User: The target is a NYN domain-containing protein from Limnoraphis robusta: MKTNRRVLILADSDNTFLSAQSFNRKVDWLQIRDYLADSNEGRELIEMVIYVGLPPARERFIEQRKTKEKFIYWAKSNGFLVVPKEGKAKGEDFETNIDIVMAMDAIELALEVRPDIVVLVTGDSDFAYLAEKLRRRGIRVECFG

The starting antibody Fv is: VH: DVQLQESGPSLVKPSQTLSLTCSVTGDSSNYVYWSWIRKFPGNRLEYMGYVDSSEFTYYNPSLKSRISITRDTSKNQYYLDLNSVTTEDTATYYCANGNLDYWGQGTLVTVSA VL: DIVLTQSPATLSVTPGNSVSLSCRASQSVRPFLHWYQQKSHESPRLLIKFASRLVSGIPSRFSGSGSGTDFTLSINSVETEDFGMYFCQQSYSTPYTFGGGTKLEIK

Predicted structure:
């Protein structure tokens, strides 16, 4: 009997190779999921979690926020788990703690779900310590960016 | 396994709307969107667009003002409408799943006066 | 749009020999390059996905390699049933695009 490796995927939607077009390239998210959890490669998807930084509900961010809200609705409708994170205004811009939330979730989900593989979808290389912590628990860590 | 079958007219007059149906049978639970592709004489393939389970669509910009893709979940059917056709729309039309690993048999549509 | 250029346009081969078909992309498509076979009066059949992953049910004489812009489909010991058209397709950027095809024919 063939046993598939169980894969948990965590993606930072604002910091991927799709980042400038992430919210208009919906079908590409489906392909990334299929690529990373391809059953022909002996993989079984547990979940793919997409982290989305929402700008504050303020007048200057209305259109950007609407675009992201449409993406969130689409992603939930297509079998992704979505973690929206409200940003805080900072001058003319806003900031979110997506990298922190994703790192905390990776550790918590690894303990609860016990995946064989955690895939981090991000262009950020600062997850080296997270990867070390997961590997010490016998979890393989892959980066796609 | 999934099976797809295109149906519709084989001859359409210029300026009319080309309307095709894709009927899907078998287990489609793993597929979240469905695509239309056409093959012109001379072996050129063109991706036309898709519709997903939430009725969101994508249309190739070359067709954007003329194309509509819709679905009927109760019949497990997907529809292509291409408006204002010309002889340059003569092609074999295929429906496929989103990963393009299951294709219908294709239907030749000729646009001629 | 990403242009995929396939070469050669036609490849004549004697059954039993091995061949390689080329697909070159106008910009990087990473591993999001797929190969299809289409025989006369049939629909396209996916052979290789993501540059090198053999689809279940496809004979092991088919293989794919490459990444970025240069991709190759190889057929080891061509059989008479392999003659037909071969297309590459990219799914890296919308609109998805196909190559112009390579016709594999008996020599």
């Amino acid at each position: 009997m063939k046993t598939n490796r169980r894969v948990l995927i965590l993606a930072d939607s604002d910091n991927t190779f799709l980042s400038a077009q992430s919210f208009n390239r919906k079908v590409d998210w489906l392909q990334i999921r299929d690529y990373l959890a391809d059953s022909n490669e002996g993989r079984e998807l547990i979940e793919m979690v997409i982290y989305v930084g929402l700008p504050p509900a303020r007048e200057r961010f209305i259109e950007q926020r609407k675009t992201k809200e449409k993406f969130i609705y689409w992603a939930k409708s297509n079998g992704f788990l979505v973690v929206p994170k409200e940003g805080k205004a900072k001058g003319e811009d806003f900031e979110t703690n997506i990298d922190i939330v994703m790192a905390m979730d990776a550790i918590e989900l690894a303990l609860e779900v016990r995946p064989d593989i955690v895939v981090l979808v991000t262009g950020d290389s600062d997850f080296a310590y997270l990867a070390e912590k997961l590997r010490r628990r016998g979890i393989r860590v892959e980066c796609f960016g | 396994d999934v099976q797809l079958q295109e149906s519709g007219p084989s001859l359409v007059k210029p300026s009319q709307t080309l309307s095709l149906t894709c009927s899907v049978t078998g287990d489609s639970s793993n597929y979240v969107y469905w695509s239309w592709i056409r093959k012109f004489p001379g072996n050129r393939l063109e991706y036309m667009g898709y519709v997903d389970s939430s009725e969101f669509t994508y249309y190739n910009p070359s067709l954007k003002s003329r194309i509509s893709i819709t679905r009927d979940t109760s019949k497990n059917q997907y529809y292509l409408d291409l408006n204002s056709v010309t002889t340059e729309d003569t092609a074999t039309y295929y429906c496929a799943n989103g990963n393009l690993d299951y294709w219908g048999q294709g239907t030749l549509v000729t646009v001629s006066a | 749009d990403i242009v995929l250029t396939q070469s050669p346009a036609t490849l004549s081969v004697t059954p039993g020999n091995s061949v390689s078909l080329s697909c070159r992309a106008s910009q990087s498509v990473r591993p999001f390059l797929h190969w299809y076979q289409q025989k006369s009066h049939e629909s396209p059949r996916l052979l290789i996905k993501f540059a090198s992953r053999l689809v279940s049910g496809i004979p092991s004489r088919f293989s794919g390699s490459g990444s970025g812009t240069d991709f190759t489909l190889s057929i080891n010991s061509v059989e008479t049933e392999d003659f037909g058209m071969y297309f590459c397709q990219q799914s890296y950027s919308t609109p998805y695009t196909f190559g112009g095809g390579t016709k594999l024919e008996i020599k």

Where do they meet?

Reply: The site centres on the target's helical stretch L30 to Y35, with its flanking loops, helix residues Y73 to N78 and strand residue F144. Numbering is sequential along each chain, and residues not marked heavy or light are the target's. Nothing here is measured: all structures and outcomes are computed predictions. Each mutant is compared with the best design so far, the reference, initially the starting Fv.

User: What do light Y92V and S93T do in CDR-L3?

Reply: Predicted binding is essentially unchanged, so the starting Fv remains the reference. Valine gives up the tyrosine's contact with F17 and only grazes D28. Threonine, like serine, just brushes the loop around R25.

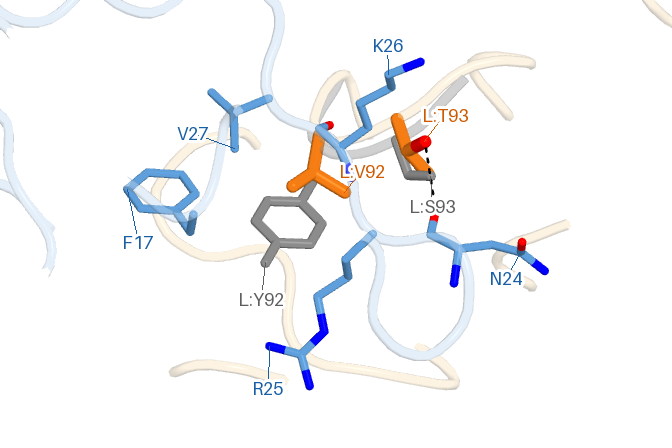
Light Y92V and S93T near target F17 and N24 to V27, with old side chains gray, new ones orange and target residues blue. Only one of the repeated predictions is pictured each time, with dashes for its possible hydrogen bonds; the text counts only contacts that most of the models share.

User: And heavy V32E with light S93I?

Reply: This mutant outperforms in silico and becomes the reference. In CDR-H1, glutamate drops valine's contact with L30 and finds no lasting partner, while isoleucine only skims R25. Heavy Y31 now lies against N78 and G79, which may help, but neither change can be credited alone.

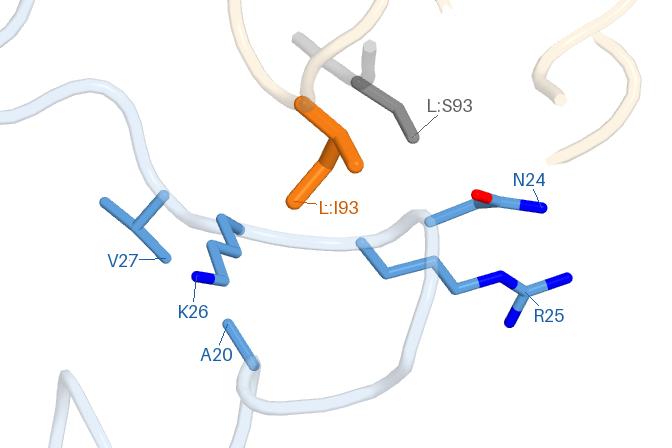
Light S93I beside target A20 and N24 to V27.

User: What about heavy F56V and light T94V?

Reply: Predicted binding is reduced. The CDR-H2 phenylalanine rests against Y73 and W74, whereas valine hardly reaches W74. Light position 94 stays in loose contact. Lost coverage of the target's rings may outweigh new heavy-chain hydrogen bonds to Q31 and N78.

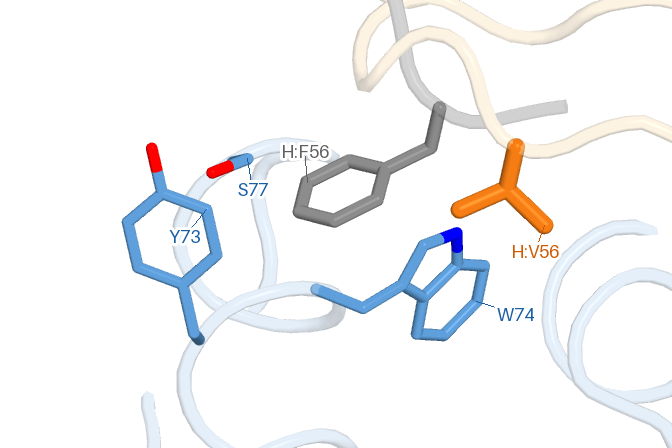
Heavy F56V with target Y73, W74 and S77.

User: Heavy S54R with light F32A?

Reply: It underperforms badly in silico, and the model cannot place it reliably. In the reference, light F32 of CDR-L1 nestles against Q31, I32, Y35 and F144, a largely hydrophobic patch too broad for alanine. That loss is a plausible cause, though a bulky arginine near S77 could contribute.

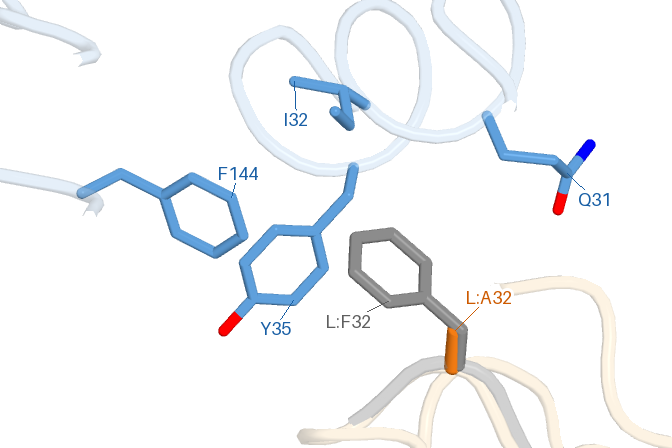
Light F32A, laid onto the reference pose, with target Q31, I32, Y35 and F144.

User: How do light R30K and R53Y fare?

Reply: Predicted binding is sharply reduced. Lysine keeps the hydrogen bond to the G145 backbone. In CDR-L2, tyrosine keeps the one to the Y35 backbone but cannot replace arginine's salt bridge with D38. Light F32 also loses Y35, and heavy F56 loses Y73. The missing charge beside acidic D38 and E41 is the likelier culprit.

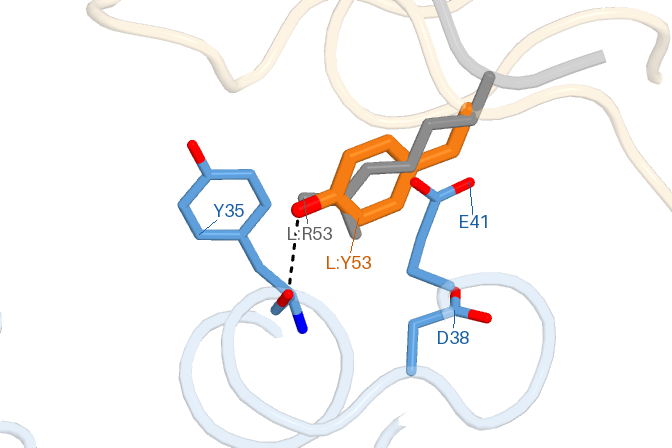
Light R53Y with target Y35, D38 and E41.

User: What happens with heavy Y33R and S54E?

Reply: The mutant comes out about level in silico. Arginine preserves the L30 contact and adds a salt bridge with D28, and glutamate sits more closely against S77. Heavy D52, however, loses its hydrogen bond to W74, so gains and losses may cancel.

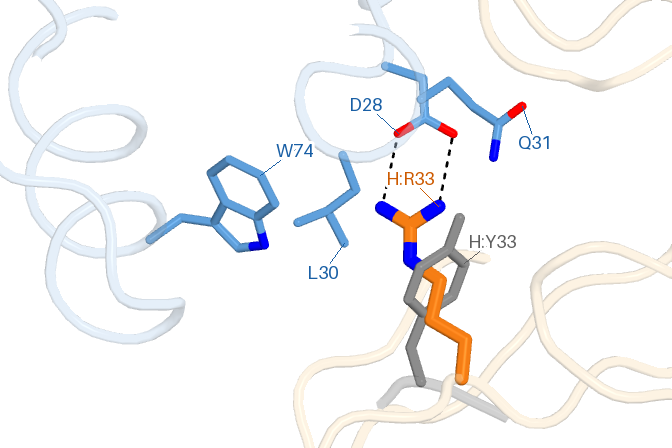
Heavy Y33R among target D28, L30, Q31 and W74.

User: And light F32Y with R53K?

Reply: Predicted binding is greatly reduced, with no trustworthy pose to inspect. Both changes look conservative, but tyrosine may bring an unwelcome hydroxyl to the I32 and F144 patch. Lysine keeps the charge yet lacks the flat guanidinium group with which arginine can engage Y35 and D38 together. Either could be responsible.

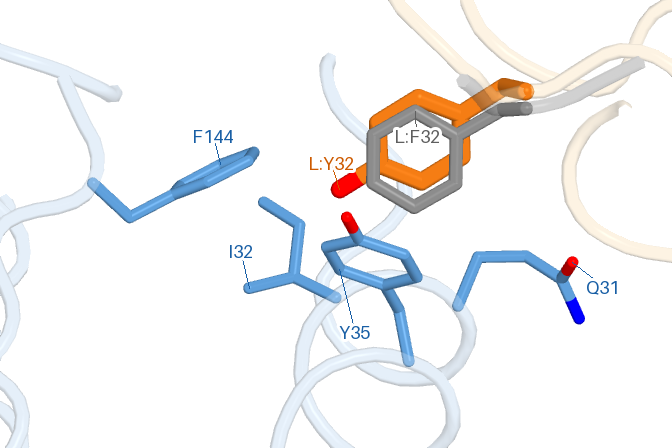
Light F32Y, laid onto the reference pose, with target Q31, I32, Y35 and F144.

User: What about light R30F and T94F?

Reply: Predicted binding is improved, making this the new reference. Where threonine only brushed the target, light F94 lies against D28 and forms a main-chain hydrogen bond with K26, perhaps because its ring steadies CDR-L3. Light F30 gives up the G145 bond and has no stable contact.

Elsewhere, heavy E32 pairs with R33, light P31 reaches F144, and light H34 hydrogen-bonds to Q31. Heavy Y31 loses N78 and G79, and heavy D52 its bond to W74. The benefit belongs to the pair of changes.

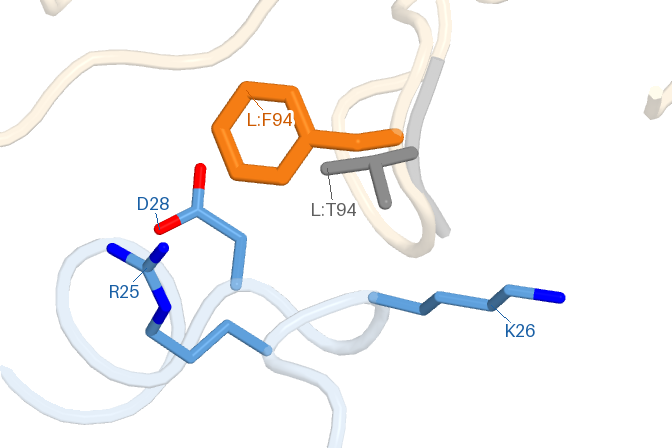
Light T94F with target R25, K26 and D28.

User: Light Y92L and Y96F?

Reply: The mutant underperforms in silico. Leucine touches F17 and L18 but loses the main-chain bond with D28, while phenylalanine lacks the hydroxyl that bonded to D28. The links from heavy E32 to R33 and from light H34 and F50 to Q31 also go. A looser hold on D28 may unsettle the neighbouring helix contacts.

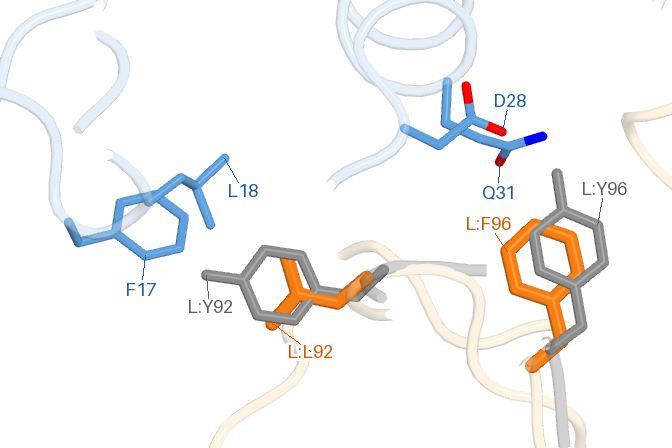
Light Y92L and Y96F with target F17, L18, D28 and Q31.

User: How about heavy S54N and light S52T?

Reply: Predicted binding is about the same. Asparagine turns a glancing contact into a hydrogen bond with the S77 backbone, perhaps worth little because water competes at the interface's edge. Light position 52 has no persistent contact either way.

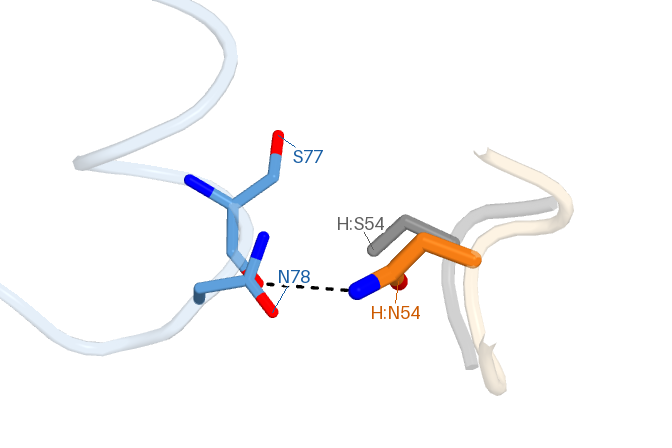
Heavy S54N beside target S77 and N78.

User: And light F32D with K49N?

Reply: It underperforms severely in silico, and its placement is uncertain. Aspartate would put a charge on the hydrophobic patch that light F32 covers. Asparagine removes the charge with which framework residue light K49 pairs with D38. Both could hurt.

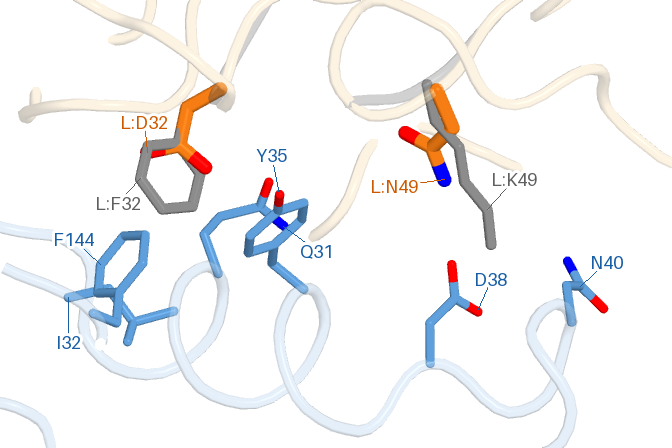
Light F32D and K49N, laid onto the reference pose, with target Q31, I32, Y35, D38, N40 and F144.

User: What do heavy F56N and light Y92F do?

Reply: They leave predicted binding roughly unchanged. Asparagine loses S77 but still meets Y73 and W74, unlike the earlier valine, so reach may matter more than a ring. Light F92 retains the F17 contact and the main-chain bond with D28, suggesting the hydroxyl is dispensable.

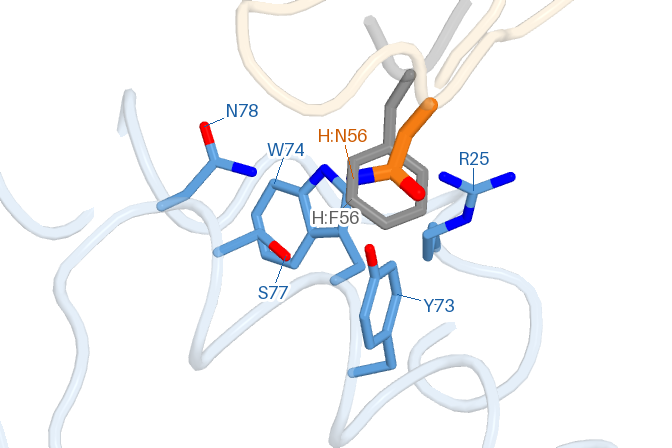
Heavy F56N with target R25, Y73, W74, S77 and N78.

User: Heavy Y33L with light Y96K?

Reply: In silico, this roughly ties with the reference. Leucine maintains the L30 contact, as arginine did. Lysine trades tyrosine's hydrogen bond to D28 for a salt bridge, apparently an adequate substitute. Heavy S54 also gains a bond to the S77 backbone.

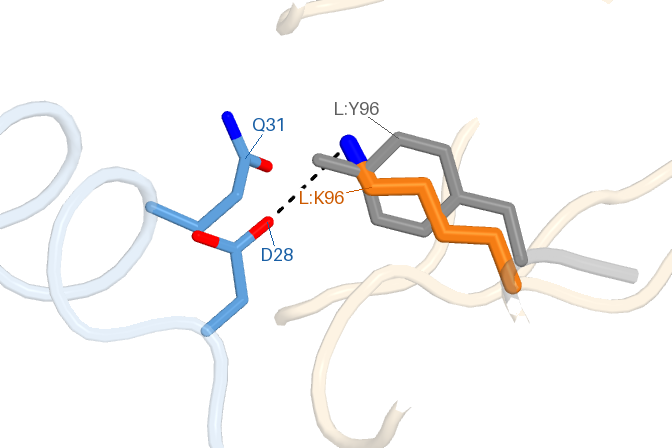
Light Y96K with target D28 and Q31.

User: What about heavy N99G and light F50L?

Reply: Predicted binding is much reduced. Glycine removes the CDR-H3 hydrogen bond to Q31. Leucine in CDR-L2 touches only Y35, where the ring also spanned Q31 and D34. Light R53 gains a salt bridge with E41, but those from heavy E32 and light K49 disappear, as does light P31's contact with F144. Both changes withdraw from Q31, which may explain the drop.

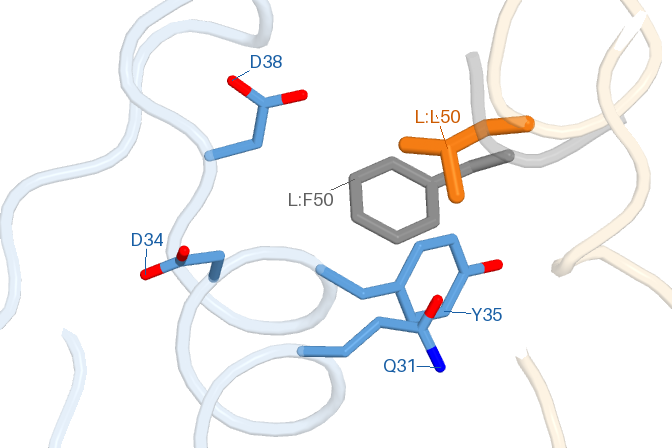
Light F50L with target Q31, D34, Y35 and D38.

User: And heavy N99S with light R53S?

Reply: This mutant underperforms by a wide margin in silico. Heavy S99 scarcely reaches Q31, and light S53 loses arginine's hold on Y35 and its salt bridge with D38. Light H34 and F50 also release Q31, and heavy E32 releases R33. Serine seems too short, though the two positions' effects cannot be separated.

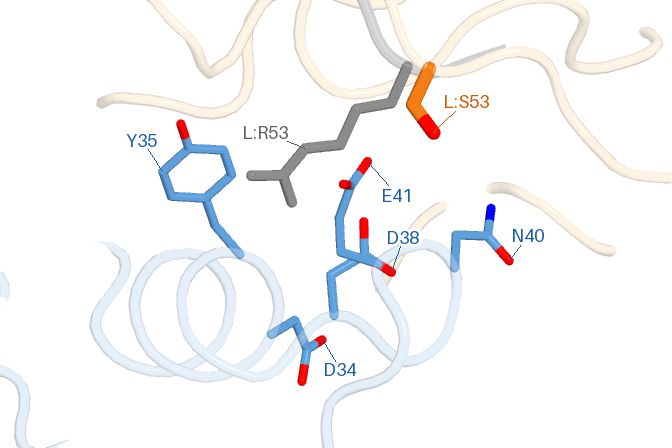
Light R53S with target D34, Y35, D38, N40 and E41.

User: Which design is best overall?

Reply: The one carrying heavy V32E and light R30F, S93I and T94F, which far outperforms the start in silico and has a confidently modelled interface: VH: DVQLQESGPSLVKPSQTLSLTCSVTGDSSNYEYWSWIRKFPGNRLEYMGYVDSSEFTYYNPSLKSRISITRDTSKNQYYLDLNSVTTEDTATYYCANGNLDYWGQGTLVTVSA VL: DIVLTQSPATLSVTPGNSVSLSCRASQSVFPFLHWYQQKSHESPRLLIKFASRLVSGIPSRFSGSGSGTDFTLSINSVETEDFGMYFCQQSYIFPYTFGGGTKLEIK

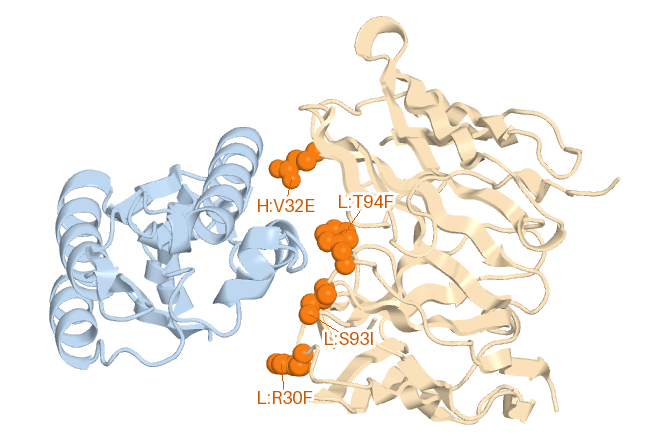
The final complex, with the target pale blue, the binder pale orange and side chains that differ from the start as orange spheres.

User: What does this target want from a binder?

Reply: The predictions favor a close grip on the Q31 to Y35 helix. That means phenylalanines at light 32 and 50, and hydrogen bonds to Q31 from heavy N99 and light H34 and S91. Acidic D38 suits light R53 and K49, while R33 pairs with heavy E32.

Along the K26 to D28 loop, they favor light F94, main-chain hydrogen bonds, and a donor or positive charge at light 96. Heavy 33 tolerates varied side chains that reach L30, and heavy 56 seems to need contact with Y73 and W74.

They argue against replacing light F32 or R53, even conservatively, shortening heavy N99, or stripping contacts from Q31, D28 and D38. Since every change came in a pair, these preferences for individual positions remain inferences.